# Refining a minibinder against Fe-S-cluster-containing hydrogenase components 1

The target is Fe-S-cluster-containing hydrogenase components 1, from Thermoprotei.

Target sequence: MRPVFVIDVNKCVGCRACVAACIIEHGQVFTAARPSNRGKPQTVKLRTWVEWREENNGKPSRKFVSSLCYHCEDTPCQRVCPTGATYKTPEGVVLVDKDLCIGCGYCIIACPYGSRYRPEPHEWHEAENKPLVKEVEPTTQYGGVLFKPPVPNKWAFRTDAVDKCTFCYHRYKGDGKLWTPACVEVCPTGSRTFGDLDNPNDPVADLVRRGVAKLARPDLKTGGRVYYVGL

Starting minibinder: NKELLKRLDIVKKYEEEIFSKIFDKDEEELDLMEKKMNEFIEKSPLSEKEKKEFKKELKEAMKIKPKLKRQKALNKVLEKVIKKLN

Co-folded model of the target and the binder:
Amino acid sequence: MRPVFVIDVNKCVGCRACVAACIIEHGQVFTAARPSNRGKPQTVKLRTWVEWREENNGKPSRKFVSSLCYHCEDTPCQRVCPTGATYKTPEGVVLVDKDLCIGCGYCIIACPYGSRYRPEPHEWHEAENKPLVKEVEPTTQYGGVLFKPPVPNKWAFRTDAVDKCTFCYHRYKGDGKLWTPACVEVCPTGSRTFGDLDNPNDPVADLVRRGVAKLARPDLKTGGRVYYVGL
Amino acid sequence: NKELLKRLDIVKKYEEEIFSKIFDKDEEELDLMEKKMNEFIEKSPLSEKEKKEFKKELKEAMKIKPKLKRQKALNKVLEKVIKKLN
């Protein structure tokens, strides 16, 4: 099974339900980070975000462009990880084992897409930040409300490690069946979709196979599992 | 979609705290949100009467002066549209 994420920018209305759902799903300690308006590395402290882009290839785009880790096939963040904390699952999902992560930040530098971040230093050393989800145990799912199964500590939001999108891999049951990420589930317009490239009847995967959905930066030669329609 | 509605209810529970920290409260962004939501409504299978009513609700939401409240009002109209489609 080879999961793929497709974003149709023409369908995004900028509501940020996807960002909120991701924060809730993963127990993120929210740092008041602002969404980056330019996709610049290290300016976005979220696993997923939505940008207003004024330009695309020198042309006014005037579109909401949502983004998350591309889960690269050729994985720069993995190559620079000194502990092996950054690894790839059999399905091709790029993860961080936060029990092995030392917080060095090499992967943040190596990622050409700015998809990784370190939590704010205040969150590691200060109690005065009041993140939205701090009342929920940082090692548990959101209070057993609607999220099953629990997010393992090694993949959950932690302030002592580098953080990134996981494709909600904790929802995968290991049975070869495609799961649904929280950000896809909540998207009201269907801008965010998730499919299996190994399923010949998957309409999301069909957009990729037909070349309708395309990588954002094929020139960077990382490959990836996140494709765009209408970018 | 039953799961979509459950997730939206959870987002609403935390909406004020989350959205106060993640929106870049820009007038141009809010104008784009209205435009994109109108396009979504127009392409939907709603009746012409329903489309006109929801577009009017979006226009009323845009009159709200505080940008955060305006964003929340736009999202509430979108939620109503989604509930009507289900």

Every structure and binding outcome described here is computed, not measured.

## Helix 1, the loop and helix 2

The first candidate makes two changes to the binder, R7E and Y14F. In helix 1, R7 forms salt bridges with the target's E25 and E185, while Y14 rests on its I24. The candidate comes out behind in the prediction and cannot be placed reliably, so the starting sequence remains the working design. A glutamate facing acidic residues is probably repelled, though Y14F may contribute.

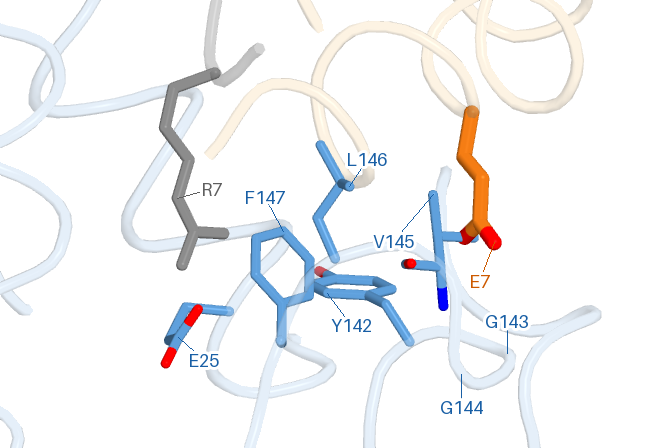
R7E overlaid on the earlier pose near target E25 and F147, with the old side chain gray, the new one orange and target residues blue. Throughout, dashed lines are the polar contacts of just the one model drawn; only those that persist from model to model count as bonds in the text.

Next come I18Y, D24Y and E29V. I18 touches target A20 and I24, the loop's D24 has no steady partner, and E29 in helix 2 pairs with target R16. This combination is inferior by the score and is dropped. No dependable pose emerges; crowding at position 18 and the missing salt bridge are both plausible causes.

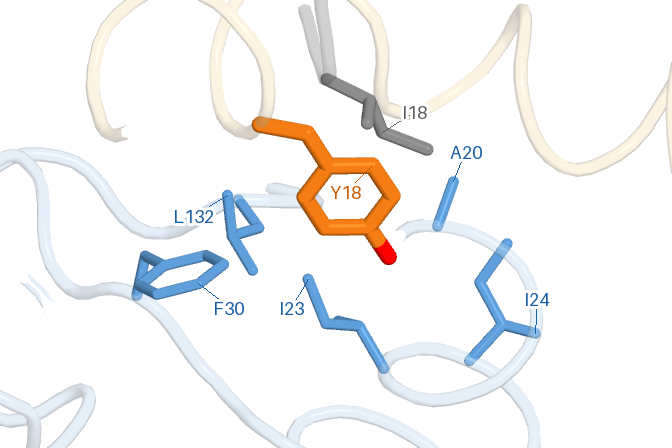
I18Y beside target A20, I23 and I24.

F23M replaces a loop residue that lies against target C15 and R16. The modelled interaction gets weaker, and F23 stays. The binder's placement becomes uncertain, suggesting that the rigid ring helps seat the loop in this sequence.

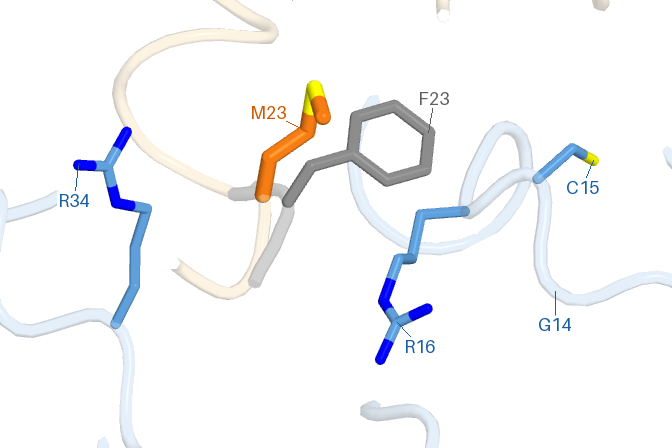
F23M near target C15 and R16.

L4V and L32I alter leucines on separate helices: L4 contacts target V186 and P188, and L32 meets target W52, R62, K63 and F64. Expected to be a weaker binder, the candidate is set aside. It has no trustworthy pose, but both replacements branch near the backbone, which may suit these helices less well.

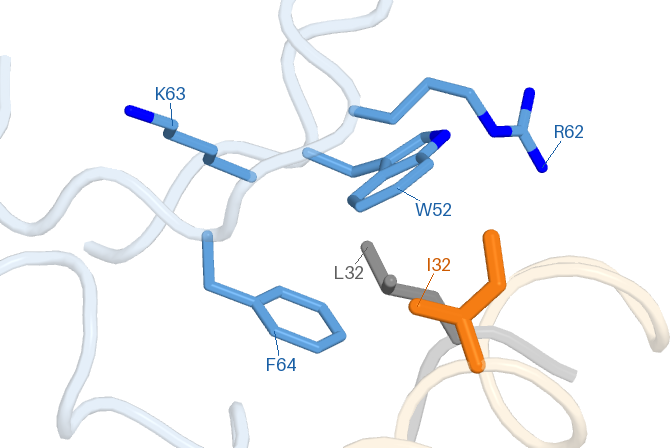
L32I among target W52, R62, K63 and F64.

Another candidate pairs E17K, at a position without steady target contact, with I18V, which shortens the side chain on target A20 and I24. The prediction is about level, and neither change is kept. V18 now touches target A32 while K17 stays free, so a new contact may offset the lost ones.

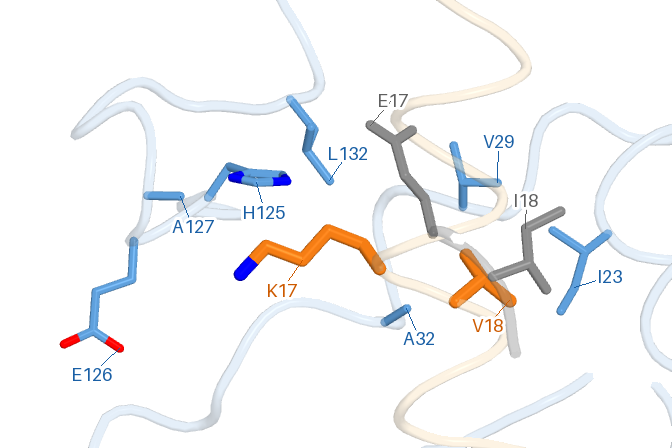
I18V and E17K with target I23, A32 and L132.

R7E returns alongside F19I, replacing the arginine that bridges to target E25 and E185 and the ring that leans on target R16. The pair is inferior by the score and is discarded. Neither R7E candidate docks convincingly, which fits charge repulsion, although neither isolates that change.

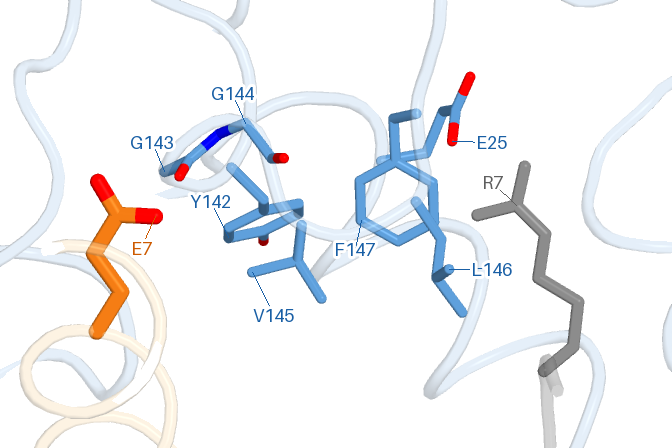
R7E overlaid on the earlier pose near target E25, Y142 and F147.

In helix 2, M37I changes a residue resting on target V13. It comes out ahead in the prediction and enters the working design. I37 touches the same valine, perhaps fitting it with less loss of flexibility than methionine. The binder's K25 also now lies near target R16.

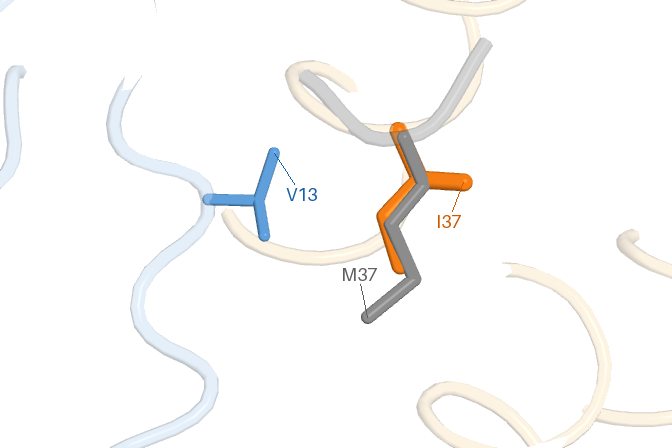
M37I next to target V13.

K25F replaces that loop lysine, whose positive charge sits against the equally positive target R16. The modelled interaction gets much stronger, and the change is carried forward. F25 still contacts R16, so relief of repulsion is a likely reason. An unfavorable approach between binder E28 and target E54 also disappears.

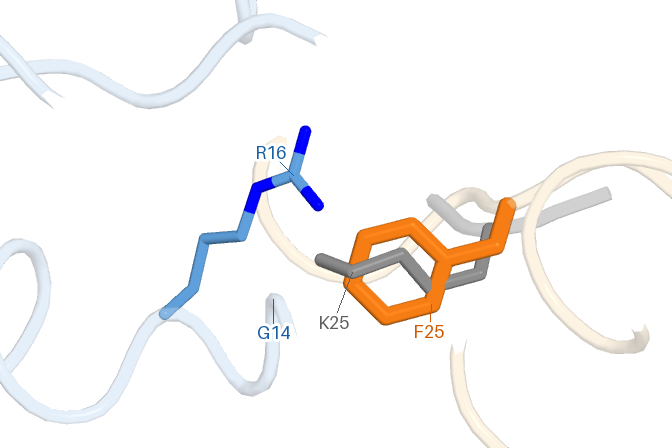
K25F with target G14 and R16.

The next candidate combines I10L, F23M and K72I. In the working design, F23 touches target R16, while I10 and helix 4's K72 lack steady partners. The result is superior by the score, and all three changes are adopted. L10 reaches target I24 and F147, M23 stays on R16, and I72 makes no lasting contact; binder F25 leaves R16. The added hydrophobic packing may help, but credit cannot be divided. F23M, unfavorable alone earlier, is at least tolerated in this company.

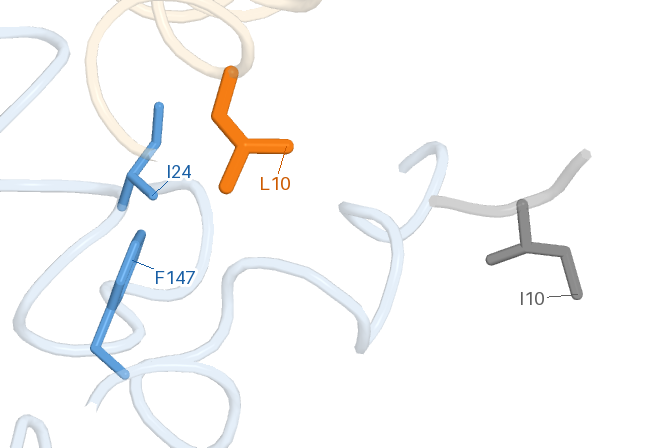
I10L near target I24 and F147, with the old binder overlaid on the new pose.

K13Y, I18L and K21R all fall in helix 1. K13 has no regular partner, I18 nestles among target A20, I23, I24 and Y142, and K21 touches target F30. The candidate comes out far behind in the prediction and is dropped. L18 retains only A20, and R21 merely grazes target T31, A33 and K130. Reduced hydrophobic packing probably matters, though no single change can be blamed.

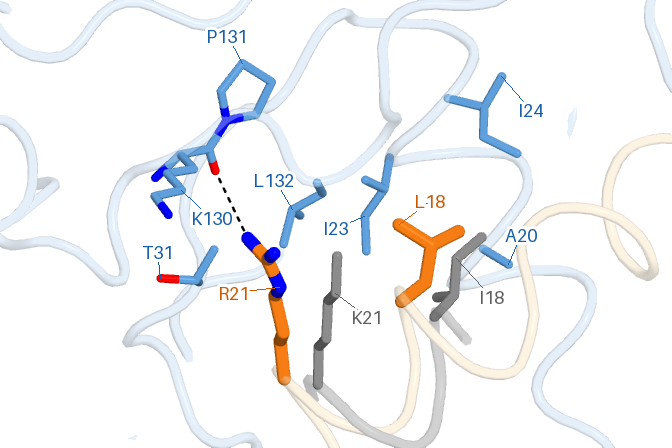
K21R and I18L with target A20, I24, T31 and K130.

## Around the target's C15 and R16

Q71F replaces a helix 4 glutamine that hydrogen-bonds to the backbone of target C15. Predicted binding is essentially unchanged, so the working design stands. F71 lies against C15 and R16, apparently trading the hydrogen bond for packing of similar value.

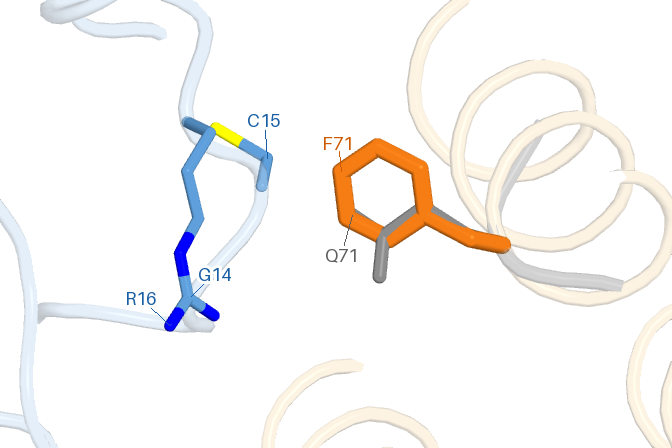
Q71F near target C15 and R16, with the old binder overlaid on the new pose.

K13Y, E28K and N75Q come together next. K13 is free of steady contacts, E28 touches target W52 and makes a backbone hydrogen bond to target R62, and N75 bonds to the backbone of target C15. This candidate is expected to be a much weaker binder and is not kept. Without a reliable pose the cause is unclear, but K28 could repel R62, or the longer Q75 could misplace its amide.

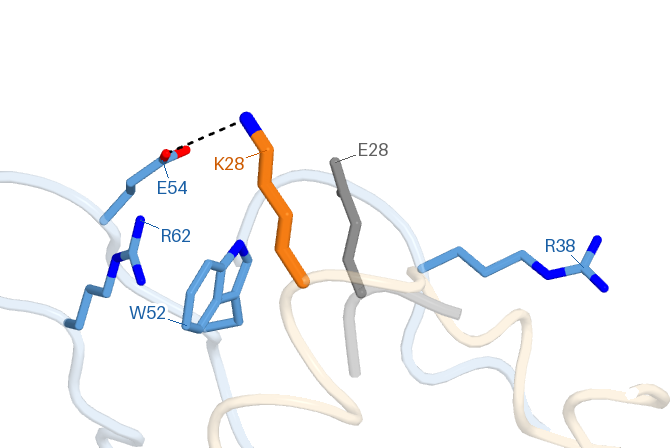
E28K among target W52, E54 and R62.

E29R reverses the charge of the helix 2 residue that pairs with target R16 and touches target F64. It is far inferior by the score, so E29 remains. R29 reaches target W52 but sits close to R16. Turning a salt bridge into repulsion is the likely cost, consistent with the earlier candidate containing E29V.

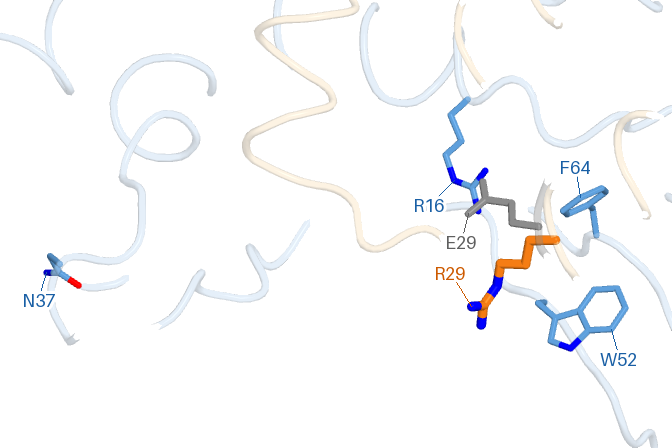
E29R with target R16, W52 and F64.

F19W enlarges the helix 1 ring lying on target R16 and A20. The modelled interaction gets weaker, and phenylalanine is retained. W19 keeps both partners and adds target V19, while binder I18 loses A20. The larger ring may disturb its neighbor, though the contacts do not clearly explain the result.

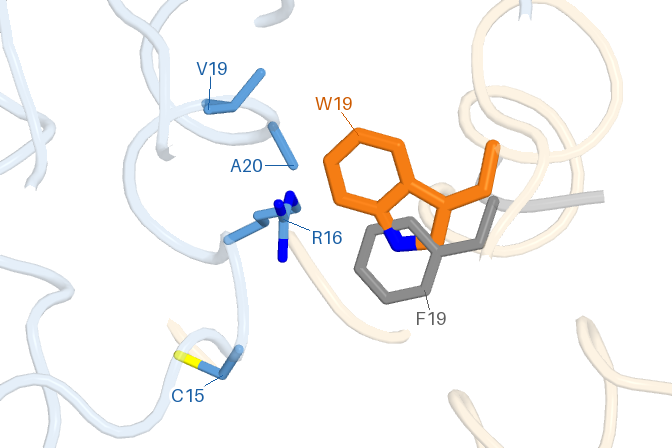
F19W beside target R16, V19 and A20.

## Helix 4 and the target's P188 and T189

F40Y, in helix 2, is tried with Q71F. F40 rests on target T189, and Q71 bonds to the backbone of target C15. The pair comes out behind in the prediction and is set aside. Y40 still meets T189, and F71 again covers C15 and R16. Since Q71F alone is neutral, the added hydroxyl is the likelier burden, perhaps because it is costly to bury.

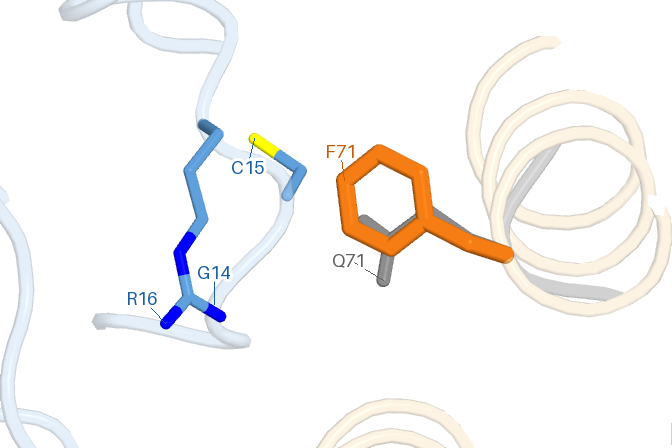
Q71F alongside target G14, C15 and R16.

Another candidate joins Q71F to E79R, again replacing the glutamine bonded to target C15, along with a helix 4 glutamate that has no steady partner. It is expected to be a stronger binder and becomes the working design. F71 contacts target C15 and R16, while R79 finds no lasting partner. Comparison with Q71F alone points to E79R, at least in this pairing. Direct contacts do not explain the gain; longer-range electrostatics might.

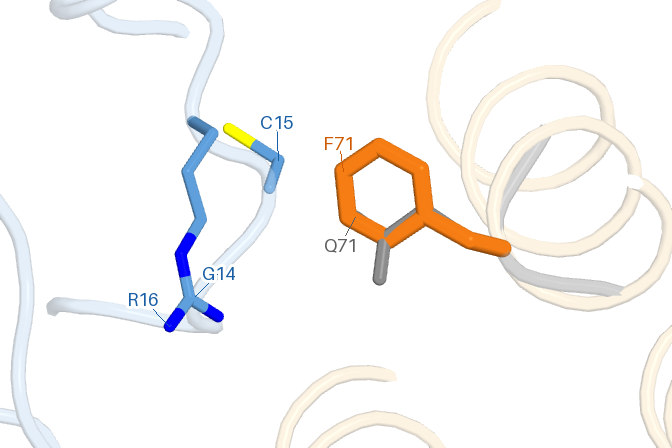
Q71F by target G14, C15 and R16, with the old binder overlaid on the new pose.

I82L reshapes the helix 4 side chain resting on target P188. The candidate is inferior by the score, and I82 stays. L82 still touches P188, as binder L78 now does, so the loss may reflect a subtle difference in fit.

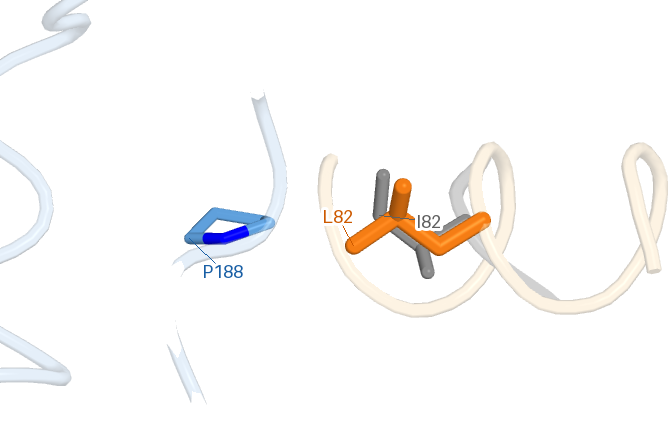
I82L against target P188.

## The interface as a whole

The best design carries I10L, F23M, K25F, M37I, Q71F, K72I and E79R. It comes out far ahead of the start in the prediction, with a confidently modelled interface.

Final sequence: NKELLKRLDLVKKYEEEIFSKIMDFDEEELDLMEKKINEFIEKSPLSEKEKKEFKKELKEAMKIKPKLKRFIALNKVLRKVIKKLN

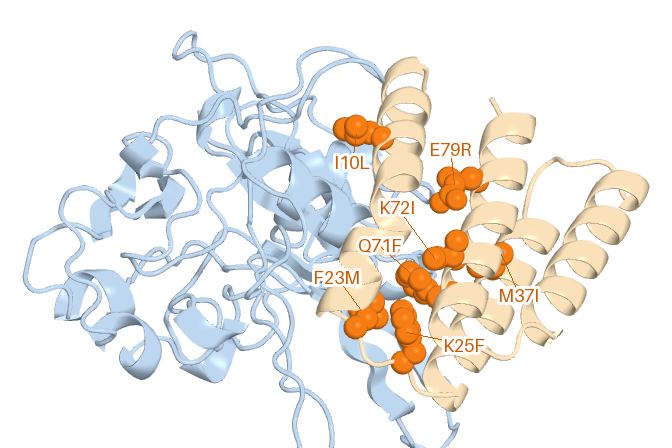
The final complex, with the target pale blue, the binder pale orange and side chains that differ from the start as orange spheres.

The predictions favor a broad hydrophobic face. Binder L10, Y14, I18 and F19 cover the target patch around A20 and I24, L32 sits by target W52 and F64, and I37 meets target V13. Binder L4, F40 and I82 cover target V186, P188 and T189. Shape appears to matter: isoleucine is preferred to methionine at 37 and to leucine at 82, and phenylalanine to tryptophan at 19 and probably to tyrosine at 40.

Around target R16, the models favor glutamate at binder position 29, with nonpolar residues nearby at 23 and 25. They also support retaining R7 opposite target E185 and N75 on the backbone of target C15, although neither is tested alone, and pairing F71 with R79. The main things they disfavor are positive charge beside target R16 and, less certainly, negative charge at position 7 or loss of the packing around I18.